Biochemist: Which surface of the target does this antibody Fv cover?

Structural biologist: Mostly a set of strands in the C-terminal half of a polymer-forming cytoskeletal protein from Pseudomonadota, where charged, polar and hydrophobic side chains lie together. The structures and binding effects are all predictions, not measurements, and may be mistaken.

Biochemist: Here is the target, possibly one domain of the protein: MSDTPRRRHADRISGSPTFIGDGTTLNGNLDCQGDLVVGGKVVGDCSVCGVVTLSEGGRWEGKLEANNAILAGEVEGTVLIREKLEIRKTARIKGTVQARVIAVAEGAVIDGEMAVTSGAPVVEYQEKRRS

And here is the starting Fv: VH: EVQLVESGGGLVQPGRSLRLSCAASGFTFSESTMHWVRQVPGKGLEWVSGIISKTGSKGYVKSVKGRFTISRDNAKNSLYLQMNSLRAEDTALYYCVKTHYSIKKNSLTVSWGQGTLVTVSS VL: DIQMTQSPSTLSASVGDRVTITCRASQSVFLFLAWYQQKPGKAPKFLIYKGSNLARGTPSRFSGSGDGTEFSLTISSLQPDDFATYYCLERLKNPHTFGQGTKVEIK

The two are predicted to dock like this:
Amino acid sequence: MSDTPRRRHADRISGSPTFIGDGTTLNGNLDCQGDLVVGGKVVGDCSVCGVVTLSEGGRWEGKLEANNAILAGEVEGTVLIREKLEIRKTARIKGTVQARVIAVAEGAVIDGEMAVTSGAPVVEYQEKRRS
Amino acid sequence: EVQLVESGGGLVQPGRSLRLSCAASGFTFSESTMHWVRQVPGKGLEWVSGIISKTGSKGYVKSVKGRFTISRDNAKNSLYLQMNSLRAEDTALYYCVKTHYSIKKNSLTVSWGQGTLVTVSS
Amino acid sequence: DIQMTQSPSTLSASVGDRVTITCRASQSVFLFLAWYQQKPGKAPKFLIYKGSNLARGTPSRFSGSGDGTEFSLTISSLQPDDFATYYCLERLKNPHTFGQGTKVEIK
Repeated sequence: MSDTPRRRHADRISGSPTFIGDGTTLNGNLDCQGDLVVGGKVVGDCSVCGVVTLSEGGRWEGKLEANNAILAGEVEGTVLIREKLEIRKTARIKGTVQARVIAVAEGAVIDGEMAVTSGAPVVEYQEKRRS
Repeated sequence: EVQLVESGGGLVQPGRSLRLSCAASGFTFSESTMHWVRQVPGKGLEWVSGIISKTGSKGYVKSVKGRFTISRDNAKNSLYLQMNSLRAEDTALYYCVKTHYSIKKNSLTVSWGQGTLVTVSS
Repeated sequence: DIQMTQSPSTLSASVGDRVTITCRASQSVFLFLAWYQQKPGKAPKFLIYKGSNLARGTPSRFSGSGDGTEFSLTISSLQPDDFATYYCLERLKNPHTFGQGTKVEIK
């Protein structure tokens, strides 16, 4: 049983994401009920009920498991997404990627194997330069 | 046509070192993940080590970690395995293996060399 | 590390038989399992990836099924060319692990 239920309930109720900022390194496993935004570095395994956003400059080493994800940073390990995965043009993925639906921007680098569990092909697209 | 030619095997005493080489041609070497796989004659296959394209991120089976070093030279289209502190159980035929996953085709291609024999005995 | 266990270790069969080989993983490898065929004195031949996708050049009598921890390779009508040893390989993460092999022999 968590010793801080009021703060965690308020975060989940409000929909506020967990944020690991640039300059932060987390060593360990992460179990997140809501959304997670990573601008720093995580070394470990993650189980996220919501959406993971790995920002440009962010780095993940280990297993990243979530419902949905947007990856713009670097991953070394295993990416397991239950629903939709978007891989942005700055992303570098070293290892294996599985999701029901995968969209990959031109410019992304994937060193490994991808599996689309819906049976559909991987969707390739061009990201607009000026966002 | 993909070609992978291993060399550098031979007979060595326990505790000594060998360096295996694999000369590659017929594909874009820098875009491929490279592996060493070994097989004791008459026995099963064992993945030994792999190195991802471009960044050189490396993996090793537990029994060789700390003793073997995989490396690649993309300018020379060559893969290497430095094998230090060799043991009798390292005796095997060592294969160079190329894997490439095409995002566009959603397909995996795999090619094997002929192998180079390493024998470690007194 | 992931343990891969093949069954059976040896299988005797006749030309025309339907042959099934199984591969069980100690933990889920999702779809990331490959099958290889090897004849004596030759390098392994890539047959199947992602559990069920035929590699280029694999005859249509070969099929694969499964996901997670349990996978099968089936040869619908065994041909003389199919007498060989078959290996599964998990491709989920380093270090990758082969099964111990299944030798398919002529009865």

Numbering runs sequentially along each chain, with HC for heavy and LC for light. What does LC F32Y do?

Structural biologist: It ranks far worse than the starting design. In CDR-L1, F32 lies against target T96, Q98, E113 and A115. The tyrosine mutant has no reliable pose, so I can only suggest that the site has little room for an added hydroxyl, or no partner for it.

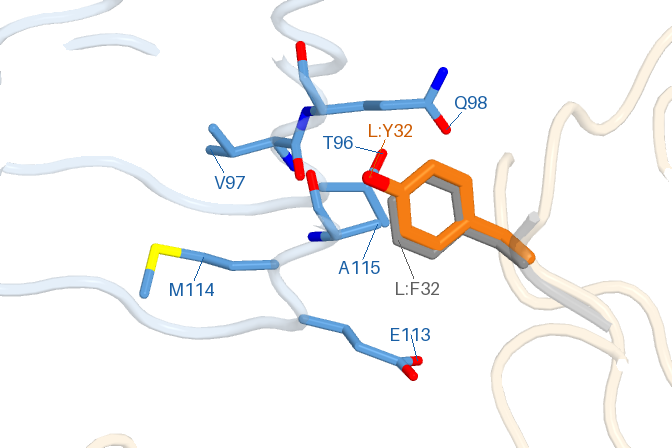
LC F32Y laid onto the earlier design's pose near target T96, Q98, E113 and A115, with the old side chain gray, the new one orange and target residues blue. The close-ups each come from a single predicted structure, whose polar contacts are dashed; the text follows the consensus of the predictions, so the two can differ.

Biochemist: And a smaller side chain there, LC F32V?

Structural biologist: Far worse too, and again the binder cannot be placed with confidence. Valine keeps the hydrophobic character but probably cannot span the surface that the ring covers.

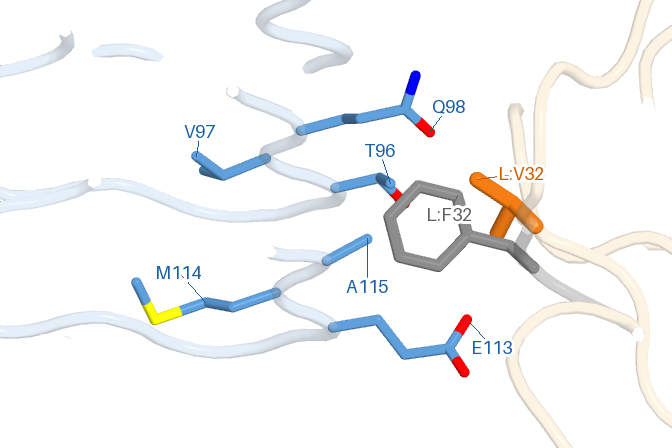
LC F32V with target T96, Q98, E113 and A115.

Biochemist: What about LC Y49V, in the framework?

Structural biologist: That ranks worse. Tyrosine and valine both only graze target E113, while elsewhere HC I52 loses its contact with target K94. The local contacts don't explain the drop; perhaps the ring supports neighboring loops.

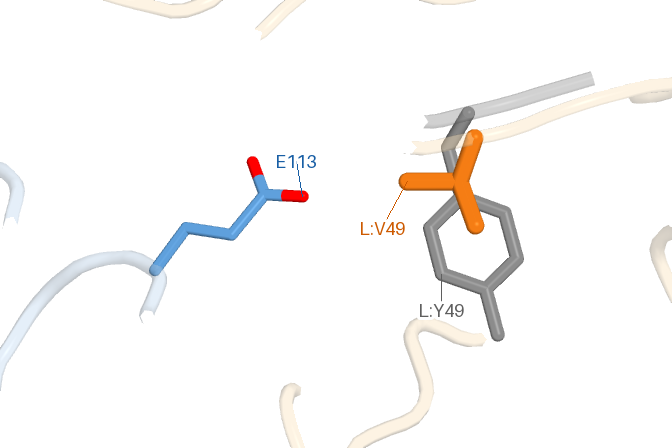
LC Y49V beside target E113.

Biochemist: How does HC Y101F fare?

Structural biologist: It ranks better and becomes the current lead. This CDR-H3 ring rests on target G112, E113 and M114 in both versions, though phenylalanine gives up the hydrogen bond to the M114 backbone. Burying a hydroxyl means stripping away its water, and that bond may not repay the cost.

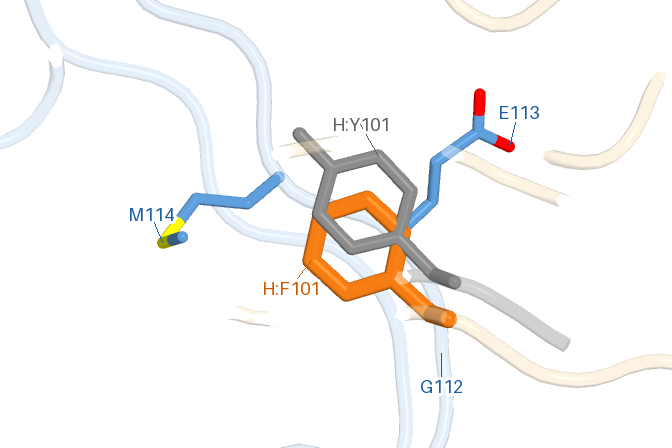
HC Y101F with target G112, E113 and M114.

Biochemist: Suppose we add HC I52L.

Structural biologist: The mutant ranks better, so the current lead now carries both mutations. Leucine meets target K94 and D111 just as isoleucine does, but its CDR-H2 neighbors gain: HC S53 and K54 form backbone hydrogen bonds to D111, and K54 also presses against it. Moving the side-chain branch away from the backbone may let the loop settle around that aspartate. This apparently outweighs losing the contact of HC I103 with target V104 and the bond from LC K50 to the target M114 backbone.

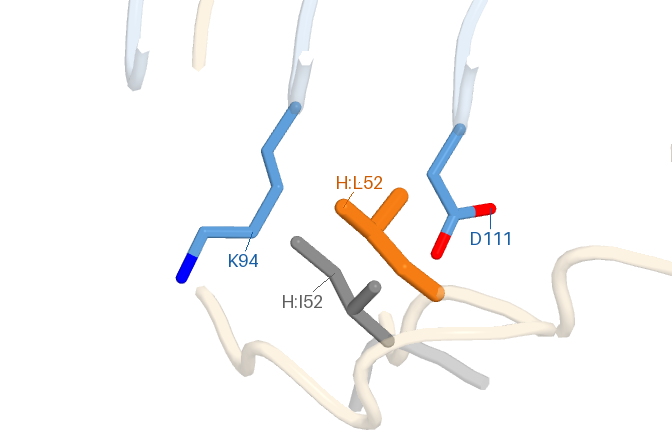
HC I52L with target K94 and D111.

Biochemist: What happens with a charge reversal, LC R91E?

Structural biologist: It ranks far worse than the current lead. R91, in CDR-L3, lies against target E113 and forms a salt bridge with it. The mutant yields no trustworthy pose, plausibly because two carboxylates would repel each other there.

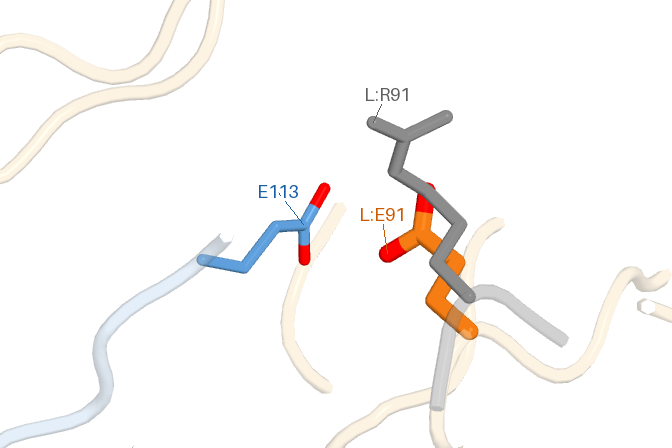
LC R91E beside target E113.

Biochemist: And LC L31Y?

Structural biologist: Worse. In the current lead, this CDR-L1 leucine touches target Q98 and hydrogen-bonds to it through the backbone. Tyrosine keeps the touch and reaches target T117, but loses the bond, perhaps because its bulk shifts the loop. LC K50 regains its bond to the target M114 backbone, which evidently isn't enough.

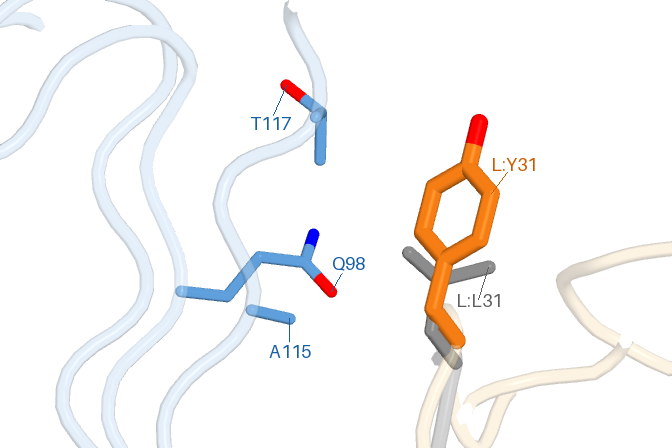
LC L31Y with target Q98, A115 and T117.

Biochemist: Where does LC F32I land?

Structural biologist: It ranks worse than the current lead. Isoleucine holds on to target T96 and Q98 but misses E113, M114 and A115, which the ring also reaches. Contacts shift elsewhere too: HC N106 picks up target V116, for example, while HC L108 leaves E113. A branched aliphatic side chain seems unable to bridge the strands as a flat ring does.

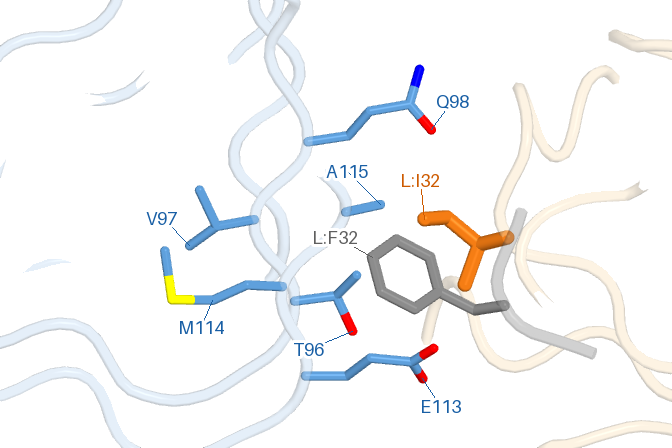
LC F32I with target T96, Q98, E113, M114 and A115.

Biochemist: What about a neutral residue, LC R91T?

Structural biologist: That also ranks worse. Threonine hydrogen-bonds to target E113, replacing arginine's salt bridge and side-chain packing. The lost charge could matter, but so could threonine's branched shape, and this mutant cannot separate the two.

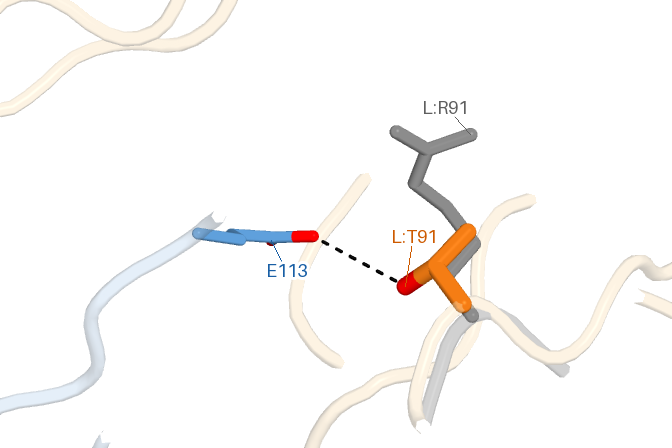
LC R91T beside target E113.

Biochemist: And next door, LC L92G?

Structural biologist: The ranking is far worse. Leucine sits on target T78 while its backbone hydrogen-bonds to target T96. Glycine has no side chain to pack, and the backbone bond moves to T78. Across the interface, HC K54 loses its packing against target D111 and HC T55 its hydrogen bonds there, though HC T33 gains one. I infer that a side chain here steadies CDR-L3 and, through it, the seating of the whole Fv.

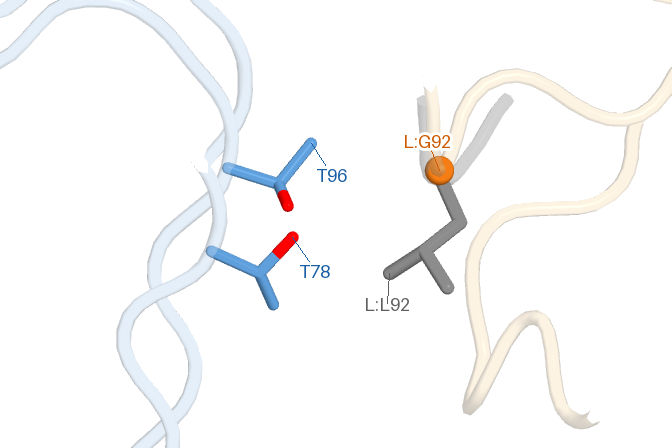
LC L92G with target T78 and T96.

Biochemist: How does LC R91S compare?

Structural biologist: It ranks about the same, and the current lead keeps arginine. Like threonine, serine trades the salt bridge for a hydrogen bond to target E113; HC S57 also gains a bond to target E76. So a positive charge appears dispensable. Threonine's extra methyl may fit poorly, although the contacts don't establish that.

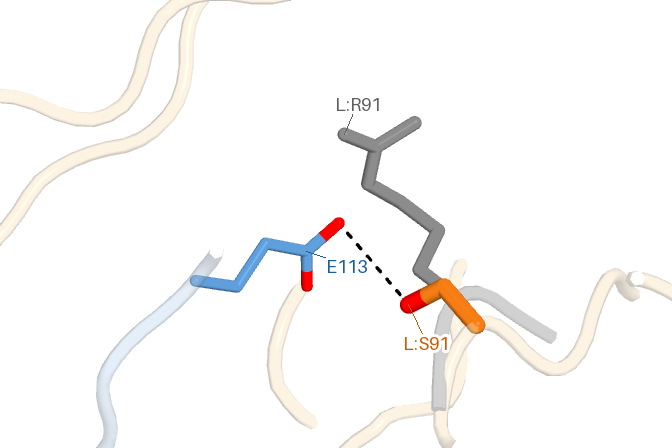
LC R91S beside target E113.

Biochemist: What does HC N106Q do?

Structural biologist: It ranks better and joins the current lead. Asparagine at this CDR-H3 position hardly reaches target M114, whereas glutamine packs against both M114 and V122. The extra methylene probably supplies the length to meet that hydrophobic pair. Hydrogen bonds also appear from HC S57 to target E76 and from LC K50 to the M114 backbone, but each also turns up in mutants that rank worse.

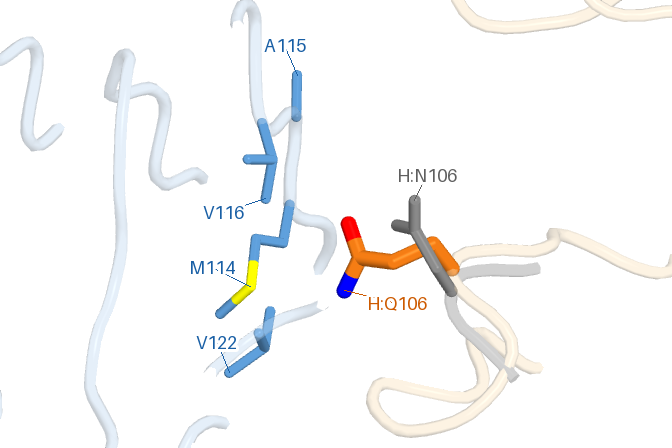
HC N106Q with target M114, A115, V116 and V122.

Biochemist: And LC L92F?

Structural biologist: The ranking is essentially unchanged, so leucine stays. Phenylalanine preserves the contact with target T78 and the backbone bond to T96, and extends to L80. There seems to be room for a larger hydrophobe, with no predicted gain in binding.

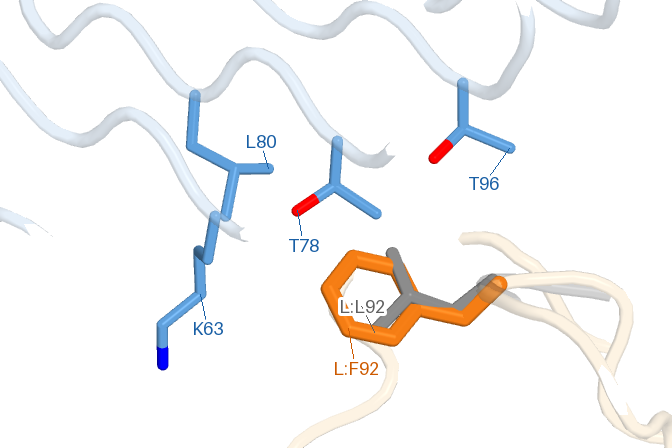
LC L92F with target K63, T78, L80 and T96.

Biochemist: What about HC Q106Y?

Structural biologist: This one ranks worse. Tyrosine leaves target M114 and V122 for A115 and V116, hydrogen-bonding to the V116 backbone. The rigid ring may be unable to follow glutamine's path, and the new bond doesn't appear to compensate.

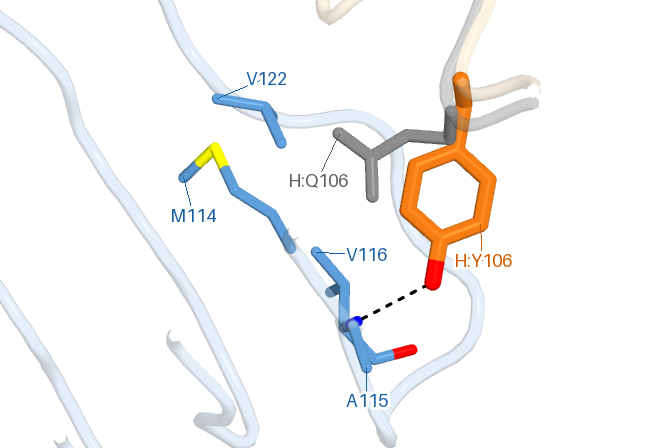
HC Q106Y with target M114, A115, V116 and V122.

Biochemist: And a flexible hydrophobe, LC F32M?

Structural biologist: It ranks worse than the current lead. Methionine retains target T96, M114 and A115 but lets go of V97, Q98 and E113. LC R91 gains a backbone bond to T96, while LC L31 loses A115 and LC K50 its bond to M114. Together with the other substitutions here, that suggests the site wants a broad, flat, nonpolar face.

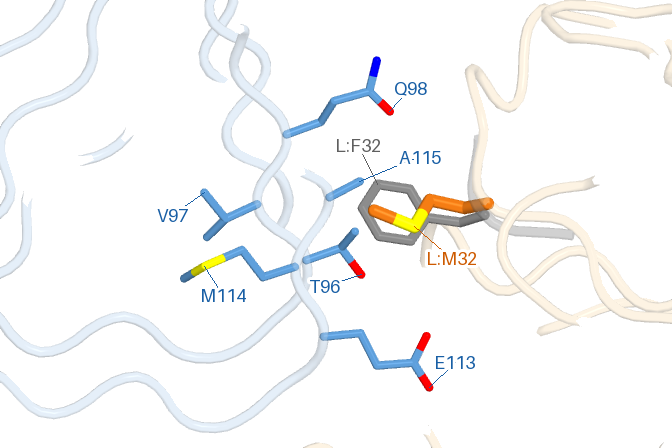
LC F32M with target T96, V97, Q98, E113, M114 and A115.

Biochemist: Which design comes out best overall?

Structural biologist: The one carrying HC I52L, Y101F and N106Q, with the LC unchanged. It ranks far better than the start, and its interface is predicted with confidence.

Its sequence is: VH: EVQLVESGGGLVQPGRSLRLSCAASGFTFSESTMHWVRQVPGKGLEWVSGILSKTGSKGYVKSVKGRFTISRDNAKNSLYLQMNSLRAEDTALYYCVKTHFSIKKQSLTVSWGQGTLVTVSS VL: DIQMTQSPSTLSASVGDRVTITCRASQSVFLFLAWYQQKPGKAPKFLIYKGSNLARGTPSRFSGSGDGTEFSLTISSLQPDDFATYYCLERLKNPHTFGQGTKVEIK

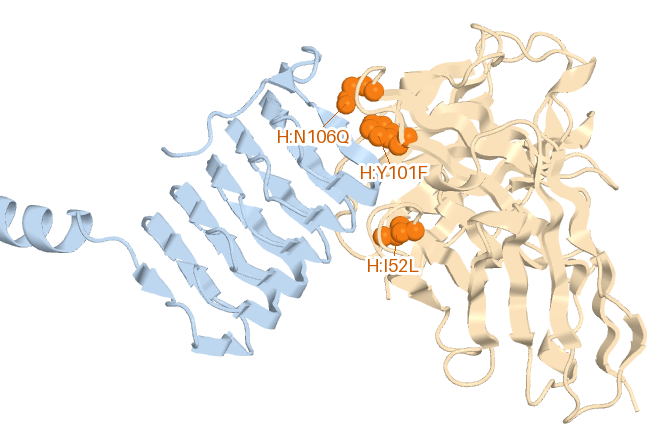
The whole final complex, with the target pale blue, the binder pale orange and side chains that differ from the start as orange spheres.

Biochemist: So what does this target want from a binder?

Structural biologist: The predictions favor plain phenyl rings along the target stretch from E113 to A115: one at HC 101, and one at LC 32 that bridges across to T96, V97 and Q98. They favor leucine at HC 52, with the following loop residues hydrogen-bonding to target D111, and glutamine at HC 106 to reach target M114 and V122. Target E113 accepts arginine or serine at LC 91, and target T78 is well covered by leucine or phenylalanine at LC 92. LC L31 and Y49 are best left in place.

Above all, the predictions argue against a negative charge facing target E113, glycine at LC 92, and any of the tested replacements for LC F32. They also disfavor threonine at LC 91 and tyrosine at LC 31, HC 101 or HC 106. On this surface, a fitting shape appears to count for more than an extra hydrogen bond from a tyrosine.